The site posed a mixed chemical problem: a binder had to cover hydrophobic side chains, satisfy backbone groups along a strand, and accommodate both acidic and basic residues nearby. The target was an ADP-ribose pyrophosphatase from Clostridiaceae, possibly a single domain of it, and the binder was a helical minibinder of 65 residues. All structures and changes in binding described here were predicted by computation, and none was measured.

Target sequence: MKKISEKTLCKGKWIQLQEITYRGKNNEELKWERIKRTNTTNTVVIVGKLVPSNKYIFIKQYRAAIDKYVIGFPAGLVEGDDIGENALRELEEETGYKGEVKSMSPMLYSNPALLTDKVTLARVDIYEDLMENQIPIQKLEPDEDIQVIALHREELKDFLIKEQASGTAIGMGVWYVFYGLS

Starting binder: GLSPRERREKQEEIVALAPKLVRQITPDRVAFQKRFLARATDEQINIMLAKARASHAEMEAKEQQ

Modelled complex:
Amino acid sequence: MKKISEKTLCKGKWIQLQEITYRGKNNEELKWERIKRTNTTNTVVIVGKLVPSNKYIFIKQYRAAIDKYVIGFPAGLVEGDDIGENALRELEEETGYKGEVKSMSPMLYSNPALLTDKVTLARVDIYEDLMENQIPIQKLEPDEDIQVIALHREELKDFLIKEQASGTAIGMGVWYVFYGLS
Amino acid sequence: GLSPRERREKQEEIVALAPKLVRQITPDRVAFQKRFLARATDEQINIMLAKARASHAEMEAKEQQ
């Protein structure tokens, strides 16, 4: 199968609805609707670990799209060419922590049935003995509401269950990373 | 350098200011911070306190707008 063409059906400020025409395996023309960002499709998700305590960093953030607070990883759009630099900037802005990138995933797709978004997962160490990490002050925009959560892996499942019982949504990536095979 | 009393007073102020500046659920954050401060040099304590005071003053100025 192969893409033939695309056209924009509707365009907002941040996203556009597109129709893809593609060639089916029997040479027929088929249609598929997708969502594409108007600016960039590149994103980074940060899996941050405090060293030496081995606590992992999460955020609780309001998501207007589902009208709920969501527990997830720090994340943001990639601007420019350095994914690692974007990951560390986004981590510091959202959590106040200065970190060091230890590894990065290949380029991933989060929901390719619907979205063109690409995701790189950055594994970041955060050194607790660094003076700048003793008072980790966020640099949030006035309309952002982000709470930082640092937990041992062993505390996470019970914390997520409690949060969900109170109406908080759980980001799918958190479950994949920690419980996807167990 | 700092006298023992001055050092203790500055450590205590940092610990008191940090919860006003750090929006985080971390069960042992304060304990970790206290351990760092116990081993910190006088220069590190002065730098941390200056940063905490400046950040707190900035936060209060925004709340008055």

In the starting model, binder residues L21, at the end of helix 1, and V22, just beyond it, rested on the target loop spanning I135 to I137. The rest of the binder's loop, R23 to T26, ran along the target from D145 to A150, partly through backbone hydrogen bonds. On helix 2, D28 formed a salt bridge with target K55, while F36 joined Q44, I47 and M48 of helix 3 around target M131. Each variant was built on and compared with the best design so far, called the reference. All mutations were in the binder.

F32→R, in helix 2, was predicted to be advantageous. The phenylalanine had only leaned against target E128, setting a nonpolar ring beside an acidic residue. Arginine kept that contact, added a salt bridge to E128, and hydrogen-bonded to target Y97 and the backbone of N133. A charged hydrogen-bond donor probably suited this polar patch better. Binder residues 21 to 23 also picked up contacts with target Q138, although I25 lost its backbone hydrogen bond to target A150. This variant became the reference.

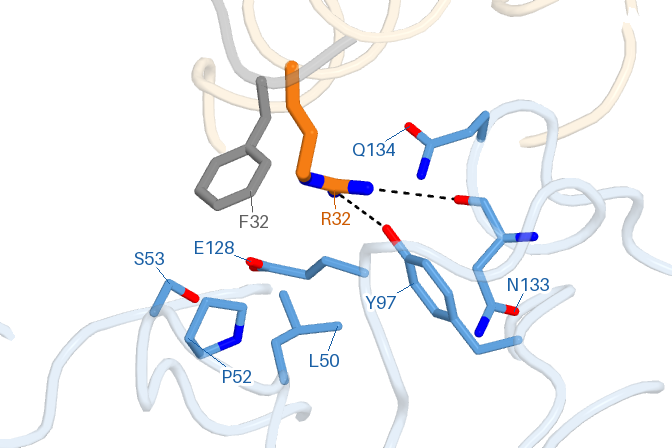
F32→R with the old side chain in gray, the new one in orange, and target residues including Y97, E128 and N133 in blue. The close-ups each come from a single predicted structure, whose polar contacts are dashed; some don't hold up in repeat predictions, and the text doesn't count them.

S55→L, in helix 3, scored far below the reference. The small serine had sat against target I137, and with leucine the binder could not be placed reliably. The larger side chain may have been hard to fit there, despite its hydrophobic neighbor. Serine was retained.

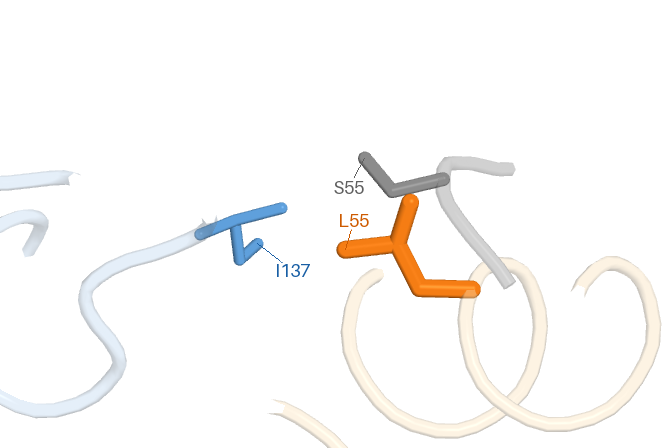
S55→L beside target I137.

Combining Q24→E in the loop with Q33→Y in helix 2 brought a large predicted loss. In the reference, Q24 hydrogen-bonded to target Y97 and touched V148, while Q33 hydrogen-bonded to the backbone of target Q134. No dependable model of the new complex emerged. Either the added negative charge or the bulky ring could have been responsible, and neither was kept.

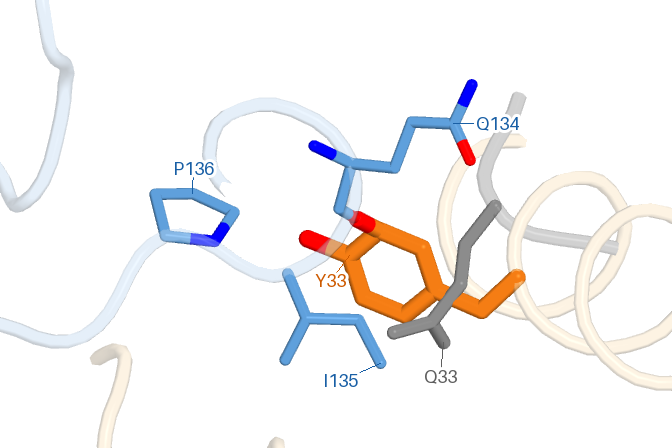
Q33→Y with target Q134, I135 and P136.

Q24→H on its own was predicted to be tolerated, scoring about level with the reference. Histidine gave up the contacts with target Y97 and V148 and lay against Q147 instead. The binder shifted, losing contacts with target Q138 while gaining others with I135, D129 and Q134. The hydrogen bond to Y97 thus appeared dispensable, perhaps because the new packing compensated. The reference stayed unchanged.

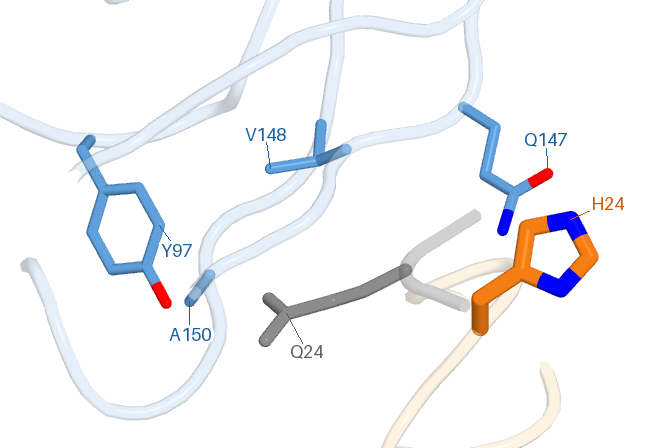
Q24→H among target Y97, Q147, V148 and A150.

With L21→S in helix 1 and T26→R in the loop, predicted affinity decreased sharply. L21 had covered target I135 and I137, and T26 had nestled against target I149, A150 and L151, hydrogen-bonding to the A150 backbone. The variant's position on the target was uncertain. Serine would offer the isoleucines little nonpolar surface, and arginine might not fit where threonine had, but the effects could not be separated. Both mutations were dropped.

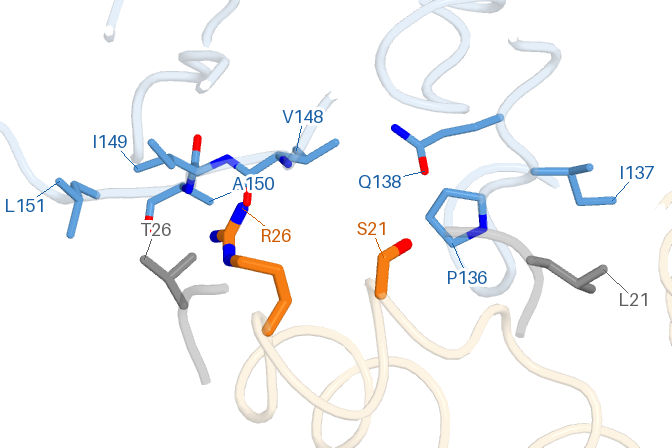
T26→R and L21→S, overlaid on the earlier design's pose, with target P136 to Q138 and V148 to L151.

F36→K, in helix 2, was predicted to be severely damaging. The phenylalanine ring had lain against target M131 and Q134, and the lysine variant yielded no trustworthy binding geometry. Methionine packs well against aromatic rings, so a flexible, charged side chain plausibly disrupted the cluster around M131. F36 stayed.

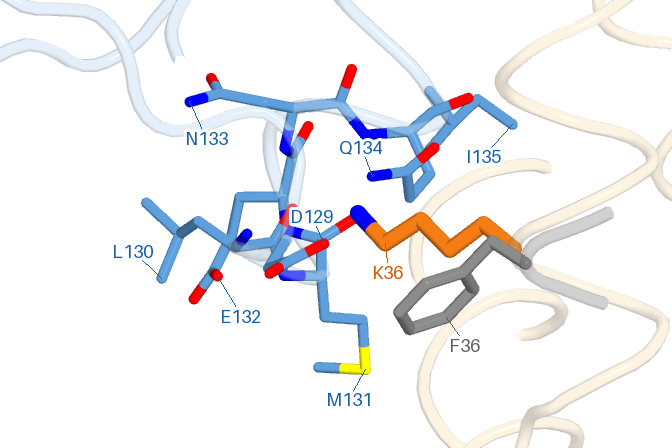
F36→K, superimposed on the earlier design's pose, with target D129 to I135, including M131 and Q134.

The variant carrying R32→K in helix 2 and A52→V in helix 3 scored below the reference. Lysine preserved the positive charge but lost arginine's interactions with target E128, Y97 and N133, and ended up near the like-charged target K55. Valine only grazed target I135 and I137, much as alanine had grazed I135. Elsewhere, binder K51 gained a salt bridge with target E132, while binder T26 lost contacts. The pattern suggested that arginine's reach and branched head mattered beyond its charge, though lysine was not tested alone. The pair was set aside.

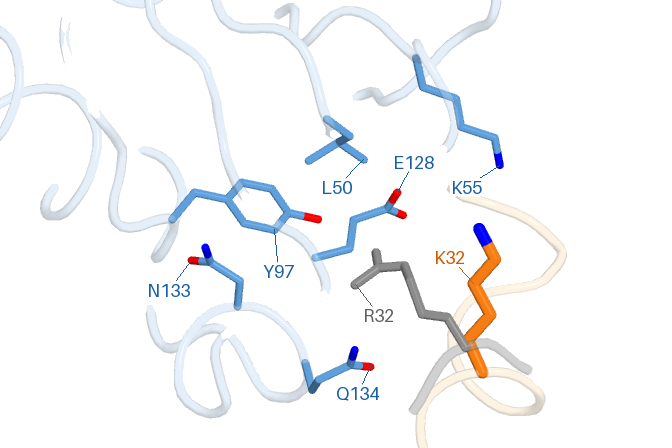
R32→K with target K55, Y97, E128 and N133.

D28→A, early in helix 2, produced a large predicted loss. Alanine removed the salt bridge to target K55 and made no persistent contact of its own. Nearby, binder T26 also lost contacts with target I149, A150 and L151. The aspartate may therefore have both paired with the lysine and helped to seat the adjoining loop, and it was retained.

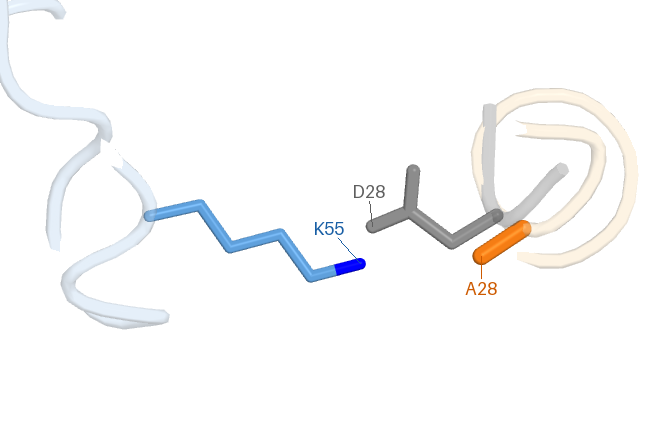
D28→A next to target K55.

Q24→H together with D28→E scored far below the reference. Q24 had engaged target Y97 and V148, and D28 target K55, but the new complex was too uncertain for its contacts to be read. Because histidine had been tolerated alone on the same reference, the loss pointed to glutamate or to the combination. Glutamate carries aspartate's charge one methylene farther out, which may have spoiled the geometry of the salt bridge. Neither mutation was adopted.

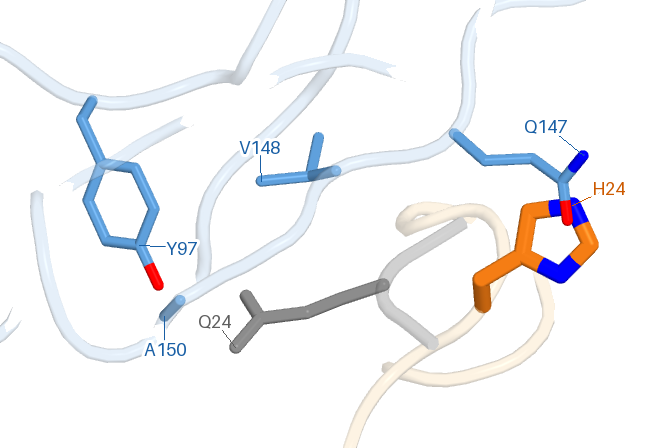
Q24→H, laid over the earlier design's pose, with target Y97, Q147, V148 and A150.

R29→V in helix 2, paired with S55→I in helix 3, decreased predicted affinity. Each new side chain kept its predecessor's partner, target P136 for position 29 and target I137 for position 55. However, binder L21 lost contact with I137, and both L21 and V22 lost contacts with target Q138, while F36 and M48 gained some packing. Extra bulk at position 55 might have disturbed that stretch, in line with the leucine result, but removing R29 could also have contributed. The reference was kept.

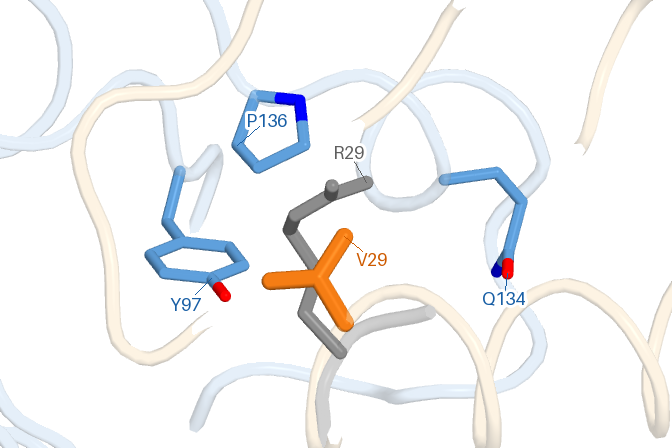
R29→V with target Y97, Q134 and P136.

R23→Y in the loop and I47→F in helix 3 were together predicted to be damaging. Tyrosine still hydrogen-bonded to target Q147, but the salt bridge with D145 and the backbone hydrogen bonds to Q138 and V148 disappeared as the binder shifted. Phenylalanine touched target M131, as isoleucine had. The lost polar interactions at position 23 offered the more obvious explanation, although neither mutation was isolated. Both were discarded.

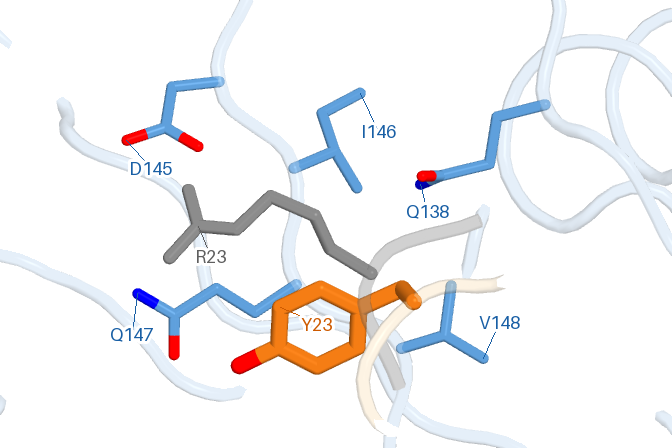
R23→Y with target Q138 and D145 to V148.

For T26→F in the loop, predicted affinity decreased steeply. Threonine had fitted against target I149 to L151 and hydrogen-bonded to the A150 backbone, whereas the phenylalanine variant found no convincing placement. Along with the earlier arginine variant, this suggested that the position had little room for a large side chain. T26 remained.

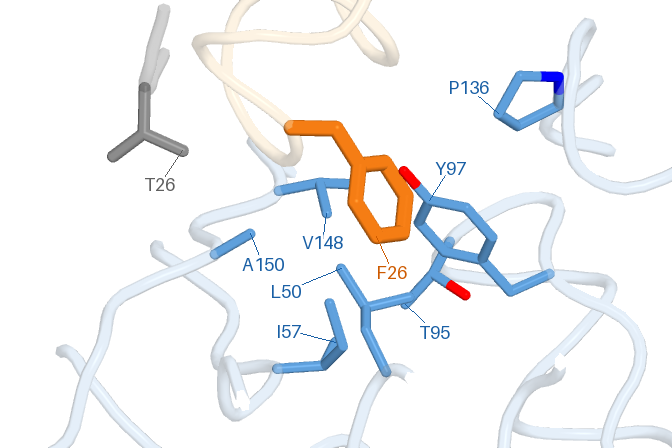
T26→F, overlaid on the earlier design's pose, with target residues including Y97, V148 and A150.

A16→R in helix 1 and Q33→L in helix 2 together brought a large predicted gain. Position 33 traded a hydrogen bond to the backbone of target Q134 for packing against I135, a natural partner for leucine. Position 16 had no lasting contact with the target before or after. The binder shifted, giving up contacts with target Q138 as V22 met target I135 and Q24 hydrogen-bonded to target Q147. Leucine's hydrophobic contact was a plausible contributor, but an indirect effect of R16 could not be excluded. Both mutations joined R32 in the new reference.

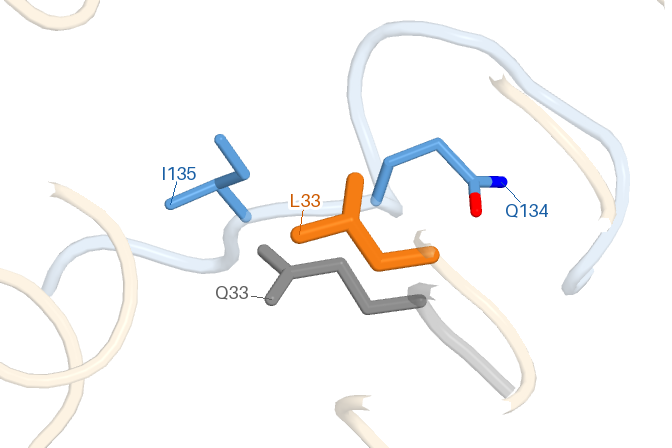
Q33→L with target Q134 and I135.

R32→S combined with F36→K, both in helix 2, was predicted to be highly damaging. In the new reference, R32 still formed its salt bridge with target E128, and F36 still covered target M131 and Q134. The variant could not be positioned with confidence. Since F36→K alone had caused a large predicted loss on the previous reference, the result said little about serine. Neither was carried forward.

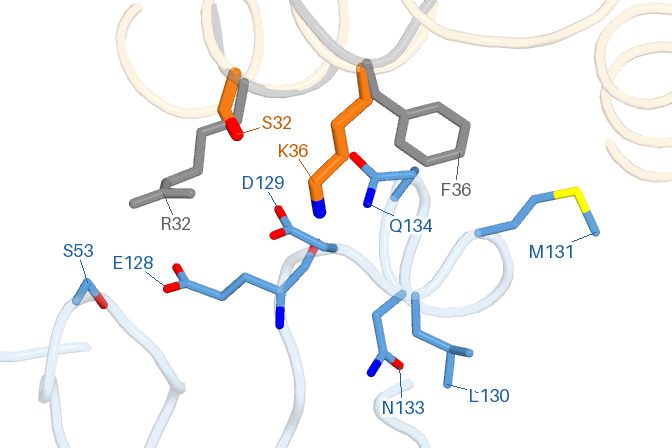
F36→K and R32→S, superimposed on the earlier design's pose, with target residues including E128, M131 and Q134.

Q24→Y in the loop scored far below the reference. Glutamine's hydrogen bond and packing with target Q147 gave way to a hydrogen bond with Y97 and packing against Y97, V148 and A150. Binder L21 and V22 regained contacts with target Q138 but both left I135. These exchanges did not readily explain so large a loss, though the ring may have drawn the loop into a less favorable position. Glutamine was kept.

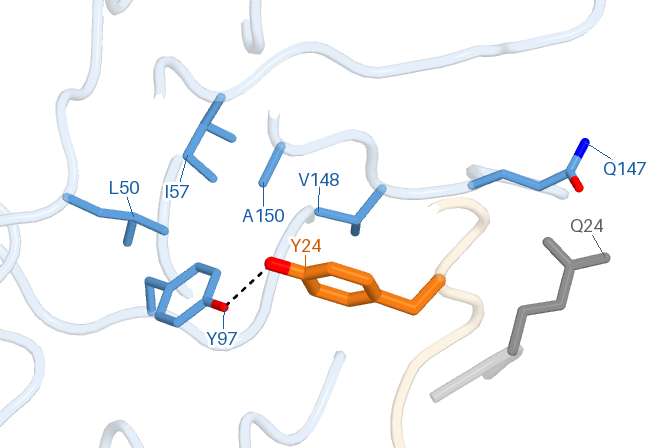
Q24→Y with target Y97, Q147, V148 and A150.

The best design overall carried A16→R, F32→R and Q33→L. It scored far above the starting binder, and its interface was predicted with confidence.

Final binder: GLSPRERREKQEEIVRLAPKLVRQITPDRVARLKRFLARATDEQINIMLAKARASHAEMEAKEQQ

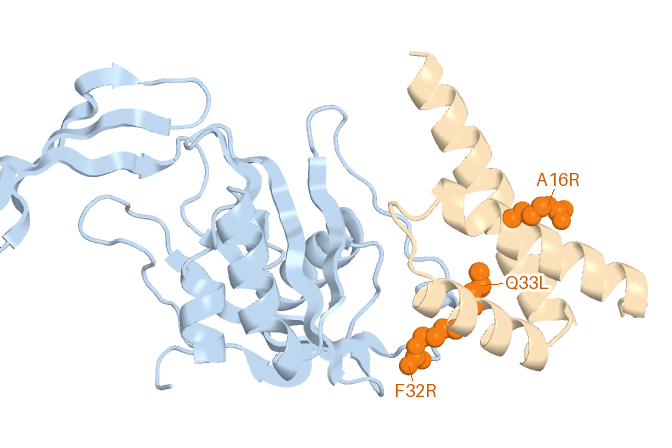
The whole final complex, with the target in pale blue, the binder in pale orange, and side chains that differ from the start as orange spheres.

The predictions favored a binder that covered the target's hydrophobic side chains and matched the charges around them. Binder L21, V22 and L33 supplied aliphatic surface for the target's I135 to I137 loop, although the gain with L33 was seen only alongside R16. The aromatic F36, supported by Q44, I47 and M48, surrounded target M131. The preferred charge partners were aspartate at position 28 for target K55, arginine at 32 for target E128, and arginine at 23 for target D145. Length and shape appeared to matter as well as charge, since variants containing D28→E or R32→K scored lower, each with a second mutation present.

Elsewhere the models favored modest size: threonine at binder position 26, serine at 55, and glutamine at 24, where histidine was also tolerated in the one background that tested it alone. They argued against tyrosine at 24, bulky residues at 26 or 55, lysine in place of the ring at 36, and removal of the acidic side chain at 28.